An asparagine sits among leucines, a methionine and a phenylalanine on one face of our target, offering hydrogen bonds in a largely greasy patch. The target is Cmr5, a CRISPR type III-B/RAMP module-associated protein from Bacillaceae, and its designed partner is a 65-residue minibinder. Every structure and binding outcome here is computed, not measured.

Target: MKSLDAHYANIALQSIQELEKSDEAFKTSFGSLCHQFPSMVRLNGLRLTVAFYESKKENTAHARYLAGLKAALGVSISANDIPERGAEYRRMTEQALRASIWFKRYAEAILKCSPTSEPVREGDV

Starting binder: HPPDGLIINEVVVEEAEANKRRLEELLAEMLDDGDEDVEDSPEYQAYREVLDFYEAILERYYAAQ

Modelled complex:
């Protein structure tokens, strides 16, 4: 059986490789989300971070990030489906953060994105 | 604006209120430490957008009470 890190790494790599043909603005936006998602979860909690991402329209970088994260965790991650409290919620949050580190690593390596002052909601032209 | 299907229960409200307070403190610190144009910065505007999201959640909840 593959380790959780090996699984998360494989899914994150696959998700980011699928973006290589996307336009530069989309790749920049997605990379920015990869850098910011772990911090947003730590600041705001998993539930409302996911809810905020879900508030964005289809075909946005936010929607694509959530799709990658759901694939990595192997469960439907919707704000309504996240456990309300307790050990299950904390475990899911830890798993999401652990997976998100691989998205951040591959965004840096493949999309040439860095943790600069890029806006959360905007990418470079 | 929060999705129409988002279930806003007491857990969500408690989290939104806590997050709102924390984000208000962060934005206030940015105003105190920032240059004269900090409110126009992309970082400030991104945090403002998230704060507006929490306010909309709370508005929807209390309007339904």
């Amino acid at each position: 059986m593959k380790s959780l890190d090996a699984h998360y790494a494989n899914i994150a790599l696959q998700s980011i490789q699928e973006l290589e043909k996307s336009d530069e603005a989309f790749k920049t936006s997605f990379g920015s989300l990869c850098h910011q998602f772990p911090s947003m979860v730590r600041l705001n909690g998993l539930r409302l971070t996911v809810a905020f991402y879900e508030s964005k329209k289809e075909n946005t970088a936010h929607a694509r990030y959530l799709a990658g994260l759901k694939a990595a965790l192997g469960v439907s991650i919707s704000a309504n489906d996240i456990p309300e409290r307790g050990a299950e919620y904390r475990r899911m949050t830890e798993q999401a953060l652990r997976a998100s580190i691989w998205f951040k690593r591959y965004a840096e390596a493949i999309l040439k994105c860095s943790p600069t002052s890029e806006p959360v909601r905007e990418g470079d032209v | 604006h929060p999705p129409d299907g988002l279930i806003i229960n007491e857990v969500v409200v408690e989290e939104a209120e806590a997050n709102k307070r924390r984000l208000e403190e962060l934005l206030a610190e940015m105003l105190d430490d920032g240059d004269e144009d900090v409110e126009d910065s992309p970082e400030y505007q991104a945090y403002r957008e998230v704060l507006d999201f929490y306010e909309a959640i709370l508005e929807r909840y209390y309007a339904a009470q």

That asparagine is target N44, and binder N19 and Y54 both hydrogen-bond to it. The binder's first helix also meets target L43, R47 and L48, its second covers target M40, A51 and F52, and its N-terminal loop runs past target N80. Each step edits the parent sequence, meaning the best binder so far.

Do V11I and Y62D together favour or disfavour binding?

Prediction: They do neither, and the parent sequence stays. In the first helix, the longer I11 keeps valine's contact with target E84 and reaches target R85, but binder N9 loses its hydrogen bond to E84. Position 62 has no lasting contact either way.

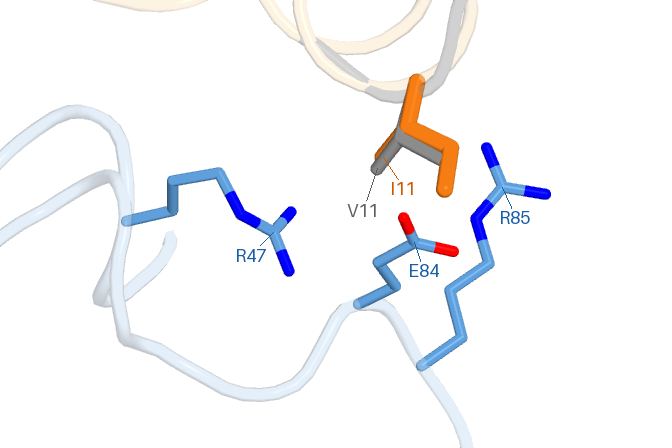
V11I near target R47, E84 and R85, with the old side chain gray, the new one orange and target residues blue. These views use one predicted model apiece and draw its polar contacts as dashes; some don't hold up in repeat predictions, and the text doesn't count them.

After E15D and E49D, does the binder attach better than before?

Prediction: No, it attaches far less well, so both are dropped. Aspartate keeps the charge but is one carbon shorter. In the first helix, D15 loses the salt bridge and packing with target R47. In the second, D49 still pairs with target K56 but lies near the like-charged target E122. Lost reach and repulsion may both contribute.

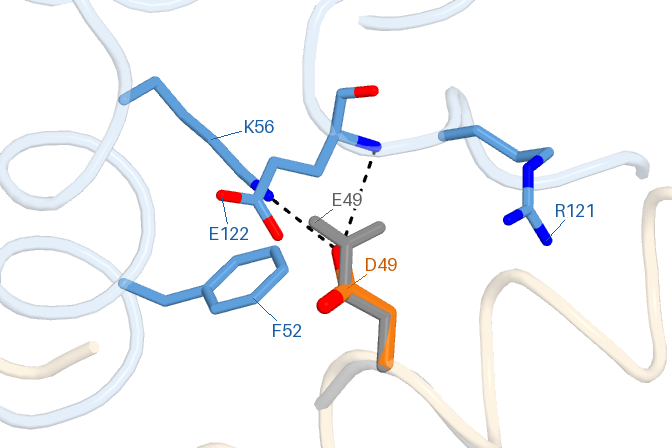
E49D with target F52, K56, R121 and E122.

Are H1S and V11I worth making?

Prediction: Probably, yes. A gain in binding is expected, and both enter the parent sequence. I11 again adds target R85 to its contact with target E84, this time without costing binder N9 its hydrogen bond. Position 1 only grazes target S55 before and after. Since V11I brings no gain alongside Y62D, it cannot take sole credit.

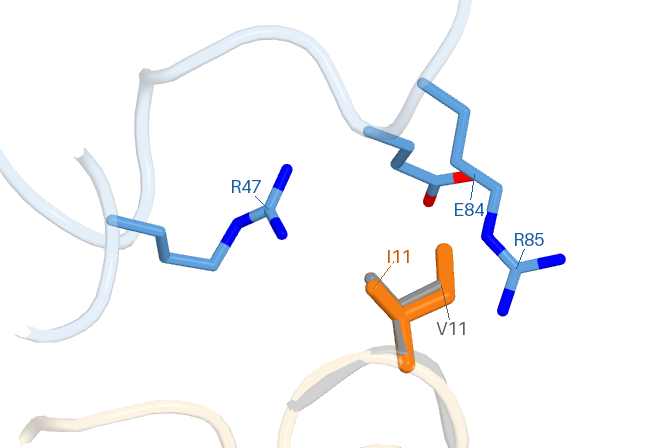
V11I beside target R47, E84 and R85.

Are E15Y and I57T likely to hurt the interaction?

Prediction: Yes, badly, and neither is kept. The model cannot place this binder reliably, so its new contacts are unknown. Tyrosine lacks the charge that pairs binder E15 with target R47, a plausible cause. Threonine also puts a polar group where the second helix brushes target L48.

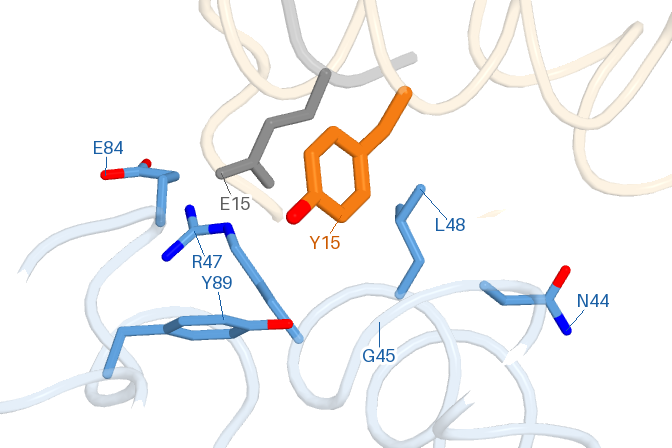
E15Y with target N44, G45, R47, L48, E84 and Y89.

What would you expect L6A and V12I to do to binding strength?

Prediction: Probably weaken it greatly, so the parent sequence stands. I12, in the first helix, turns a glancing touch on target R47 into packing. But A6 loses leucine's contact with target A51, and binder G5 and I7 lose their backbone hydrogen bonds to target N80. The leucine may help seat this loop.

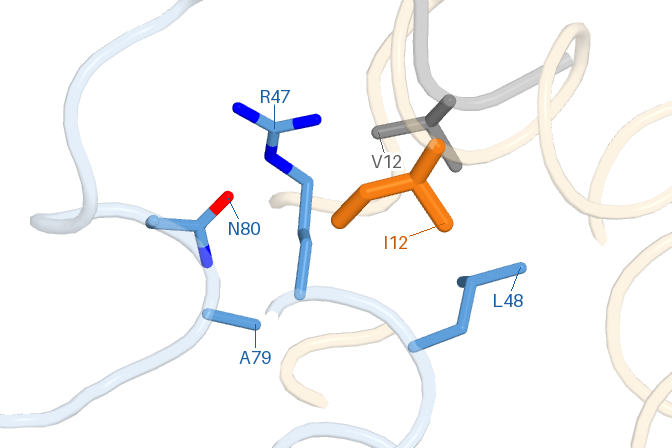
V12I with target R47, L48, A79 and N80.

Say we engineer in A46I and E49A. Gain, loss, or no real change?

Prediction: Gain, and both carry forward. In the second helix, I46 reaches target Q36 and V125, where alanine has no steady partner. A49 gives up the salt bridge to target K56 but keeps target F52 and adds V125. Binder L23 and Y47 also settle against target L43. Nonpolar packing here seems to outweigh the lost charge pair.

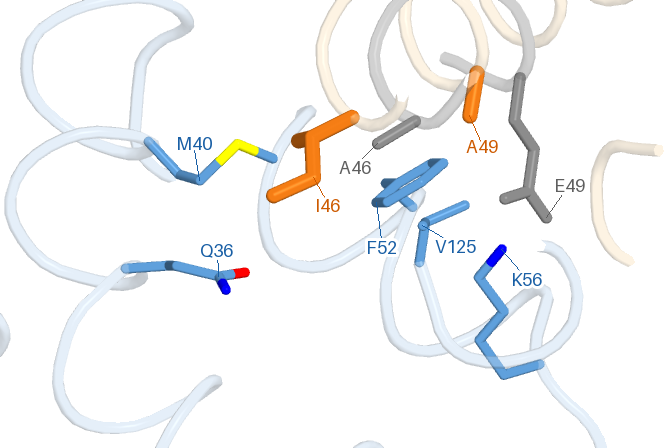
E49A and A46I with target Q36, M40, F52, K56 and V125.

Do L6M, I7V, V12L and P42A favour or disfavour binding?

Prediction: They disfavour it and are discarded. M6 rests more firmly on target A51, V7 keeps the backbone bond to target N80, and L12 packs against target R47 and L48. Position 42 trades target P119 for V120. However, binder G5 loses its bond to N80, and binder R22 and L23 stop packing against target L43, which may cost more than the new contacts repay.

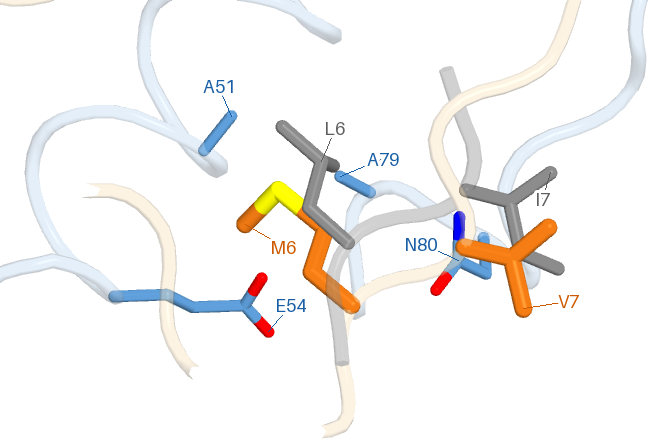
L6M and I7V with target A51, E54, A79 and N80.

Does the binder attach better after G5T, I11R, L26K and I57W?

Prediction: No, far less well, and all are dropped. No dependable binding arrangement emerges, so any cause is conjecture. T5 restricts a loop backbone that bonds to target N80. R11 brings positive charge near target R85 as well as E84, while K26 and W57 put charge and bulk beside target L43 and L48, respectively.

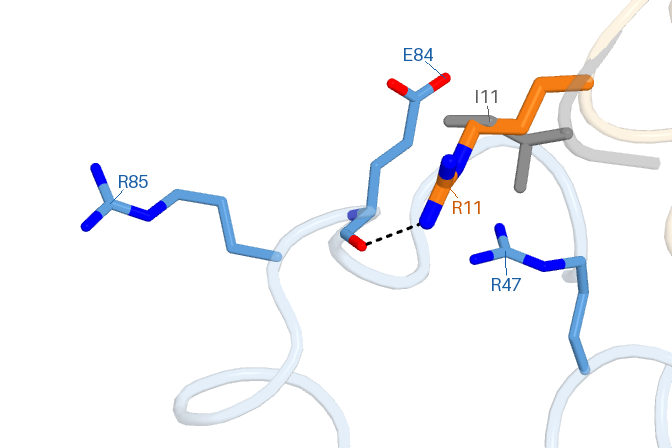
I11R with target R47, E84 and R85.

Is it worth trying A16P with D40S?

Prediction: Probably not. Binding is expected to fall sharply, and the parent sequence stays. Binder A16 only skims target L48, loop residue D40 has no steady contact, and the variant's position is uncertain. Proline cannot donate a backbone hydrogen bond, so it may distort the helix carrying binder E15 and N19.

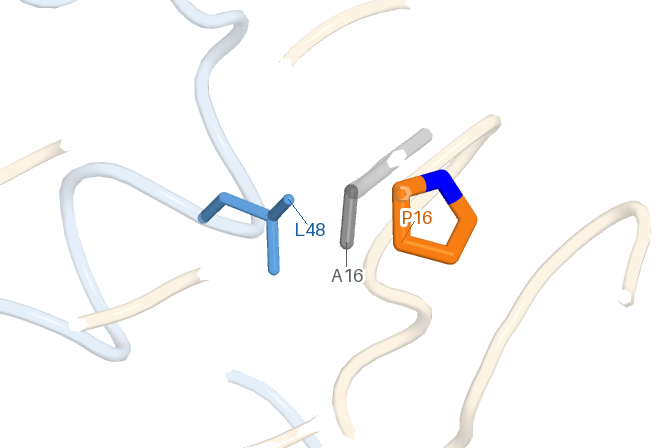
A16P near target L48, with the variant laid onto the parent sequence's pose.

Are P3Q, I11V, F53H and I57F likely to hurt the interaction?

Prediction: Yes, severely, so none is kept. Again the binder cannot be placed with confidence. Binder F53, in the second helix, covers target A51, F52 and S55, and the more polar histidine may suit that surface poorly. The other edits alter contacts with target E54, R85 and L48, so blame cannot be assigned.

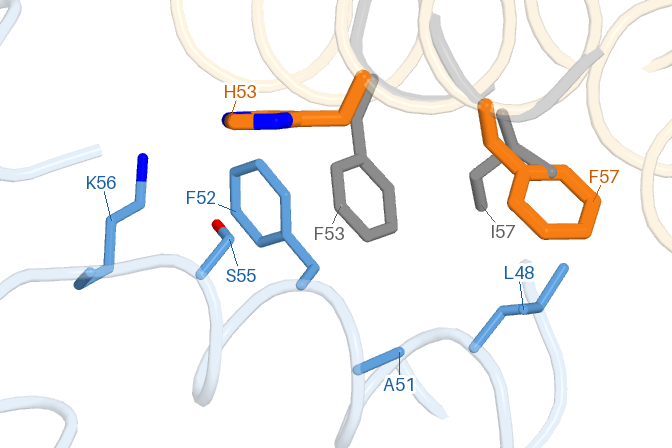
F53H and I57F with target L48, A51, F52, S55 and K56, the variant laid onto the parent sequence's pose.

What should L6F and V50L do to binding strength?

Prediction: Probably nothing, and the parent sequence remains. F6 lies more fully against target A51 and A79, while L50, in the second helix, meets the same target M40 and F52 as valine. Binder P3 loses its contact with target E54, and binder L23 with target L43. The larger side chains appear to fit without net benefit.

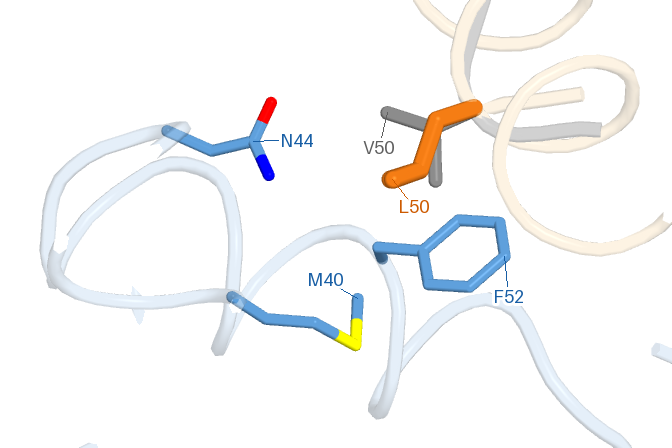
V50L with target M40, N44 and F52.

Say we introduce P3L, E15W, P42V and I46L. Gain, loss, or no real change?

Prediction: Loss, so they are set aside. L46 adds target M40 and F52 to its contacts, and position 42 moves from target P119 to V120. But L3 leaves target E54 and S55, and W15 forfeits the salt bridge to target R47, only brushing target N44 and L48. That missing charge pair is again a suspect.

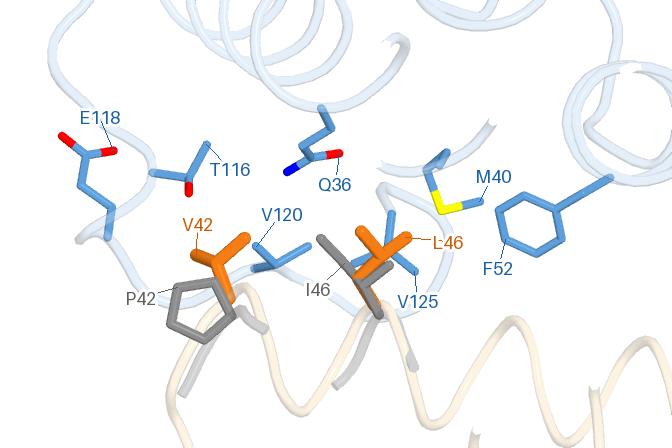
I46L and P42V with target Q36, M40, F52, T116, E118, V120 and V125.

Do P3R, D4P, Q45K and Y54N favour or disfavour binding?

Prediction: They favour it, and all four join the parent sequence. In the loop, R3 hydrogen-bonds to the backbone of target E54, which proline's side chain cannot do. N54 sheds tyrosine's packing on target N44 and L48 but keeps the hydrogen bond to N44, and binder N19 gains another to that residue. P4 and K45 make little or no contact. The added hydrogen bonds may explain the gain, though no edit is isolated.

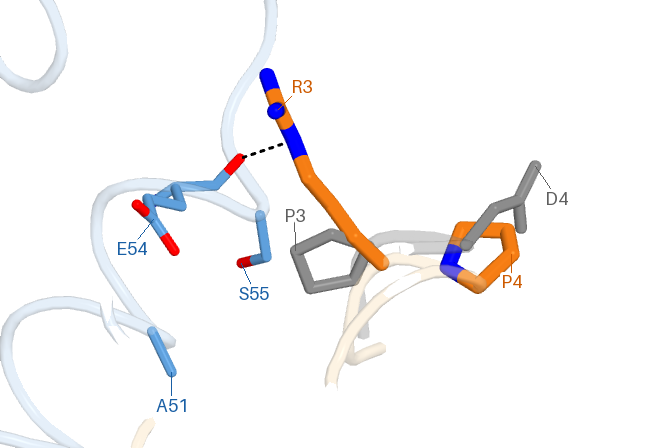
P3R and D4P with target A51, E54 and S55.

After R3N, I11Y, Y47M and F53I, does the binder attach better?

Prediction: No, far less well, and none is retained. N3 still hydrogen-bonds to target E54, and Y11 touches target E84 and R85. In the second helix, though, M47 loses target M40, I53 loses target A51, and binder A49 and V50 come away from target F52. Removing two aromatic rings plausibly loosens this nonpolar patch.

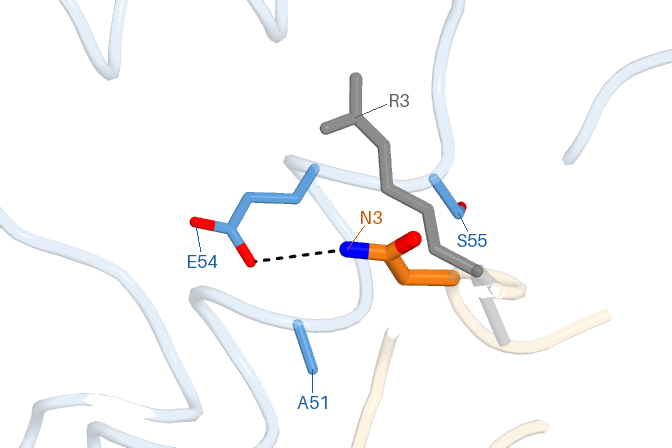
R3N with target A51, E54 and S55.

Are R3P, I11V, D33A and N54Y worth making?

Prediction: Probably not. Binding is expected to fall, so the parent sequence holds. Three edits restore starting residues, and position 33 stays clear of the target. V11 still meets target E84, and Y54 regains its packing on target N44 and L48. Yet P3 cannot keep the hydrogen bond to target E54, and binder N19 loses its extra bond to N44, again suggesting that these bonds matter.

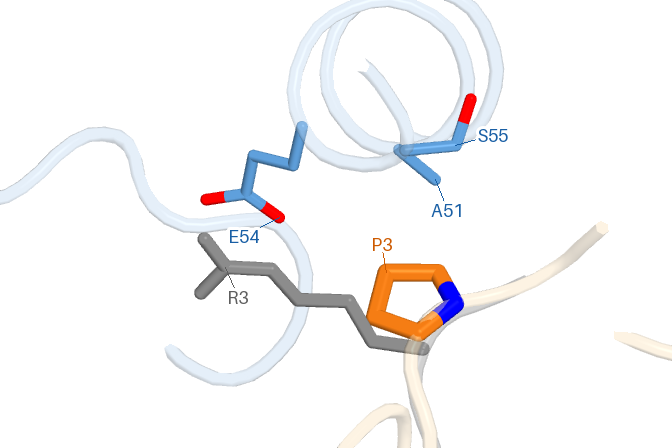
R3P with target A51, E54 and S55.

Are N9R, E14K, I46V and F53I likely to hurt the interaction?

Prediction: Yes, greatly, and they are dropped. R9 gains a salt bridge to target E84 and hydrogen bonds to target N80, but K14 reverses the charge that pairs with target R85. V46 trades target V125 for P119, and I53 trades target A51 for M40. The binder shifts, and its R3 and G5 lose their hydrogen bonds. One well-connected arginine apparently cannot make up for all this.

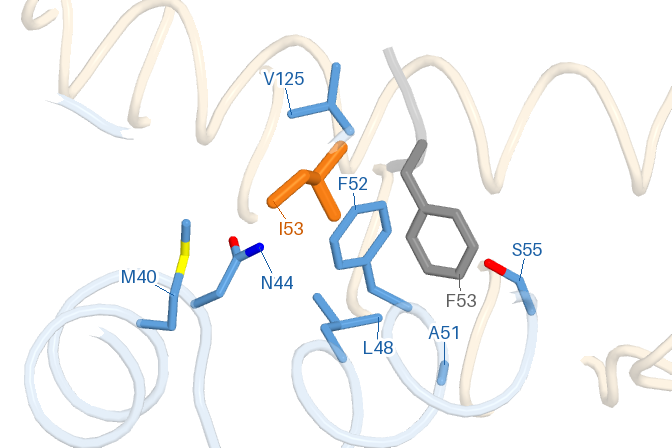
F53I with target M40, N44, L48, A51, F52, S55 and V125.

What would L6F and V50L do to binding in the present parent sequence?

Prediction: Probably nothing, so they are not adopted. F6 extends from target A51 to L48 and A79, and L50 keeps valine's contacts with target M40, N44 and F52. Meanwhile binder R3 loses its hydrogen bond to target E54, and binder Y47 leaves M40. Gains and losses seem to cancel.

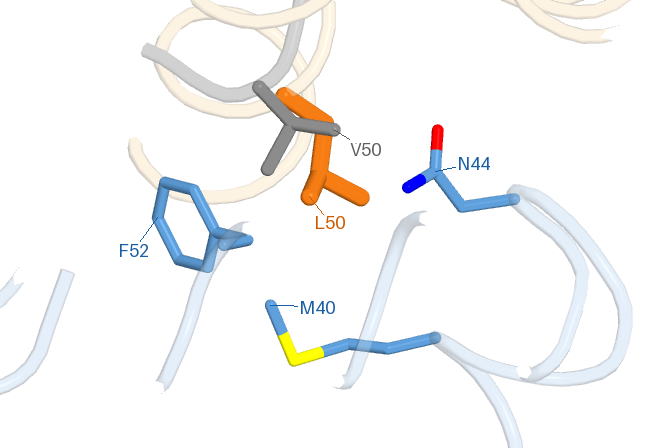
V50L beside target M40, N44 and F52.

Say we make L6Y, I7L, N19Y and E43N. Gain, loss, or no real change?

Prediction: A large loss, leaving the parent sequence unchanged. Y19 lies against target L43, N44 and G45 but makes neither of asparagine's hydrogen bonds to N44, and binder R22 loses its bond to the L43 backbone. Y6 adds target A79, L7 keeps its backbone bond to target N80, and binder position 43 has no steady contact. The broken hydrogen bonds are the likeliest explanation.

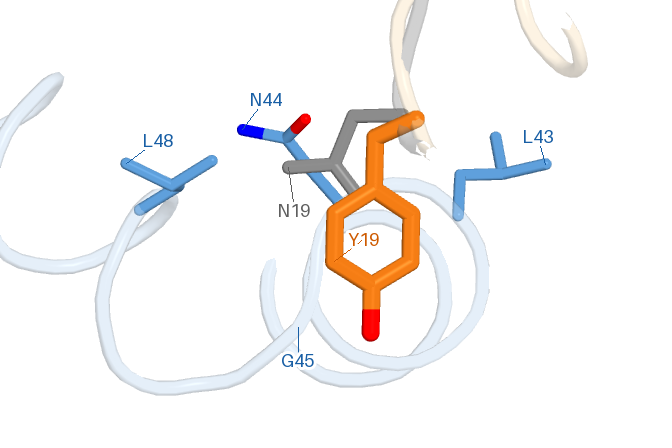
N19Y with target L43, N44, G45 and L48.

The best design carries H1S, P3R, D4P, V11I, Q45K, A46I, E49A and Y54N. It is predicted to bind far better than the starting binder, with a confidently modelled interface.

Final binder: SPRPGLIINEIVVEEAEANKRRLEELLAEMLDDGDEDVEDSPEYKIYRAVLDFNEAILERYYAAQ

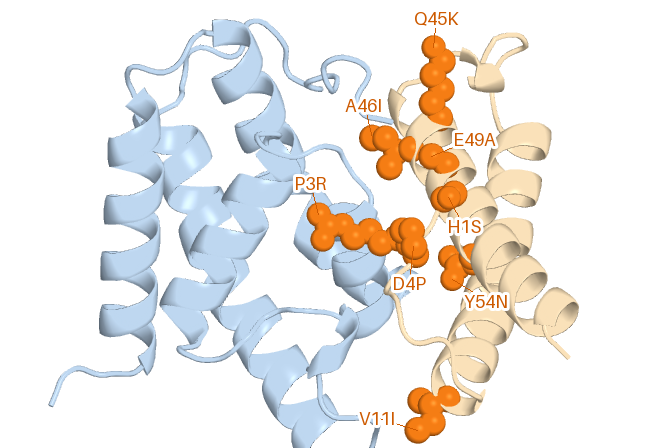
The final complex, with the target pale blue, the binder pale orange and side chains that differ from the start as orange spheres.

What does this target want? Edits always come in groups here, so the lessons are inferences. The predictions favour compact hydrogen-bonding partners for target N44, with asparagine at binder positions 19 and 54, and binder R22 bonding to the target L43 backbone. They favour glutamate at binder positions 14 and 15, opposite target R85 and R47. Every variant that replaces binder E15 is predicted to bind less well, even the one with aspartate.

Across target M40, A51, F52 and V125, the predictions favour nonpolar packing from binder I46, A49 and V50 and the rings of Y47 and F53. The binder's loop does best with R3 bonding to target E54, a sizeable hydrophobic residue at position 6, and the backbone of G5 and I7 held to target N80.

The changes to avoid, on these predictions, are proline within the first helix, shortening or removing the acids that face the target's arginines, replacing binder F53 with histidine or isoleucine, and trading the hydrogen bonds at target N44 for bulk.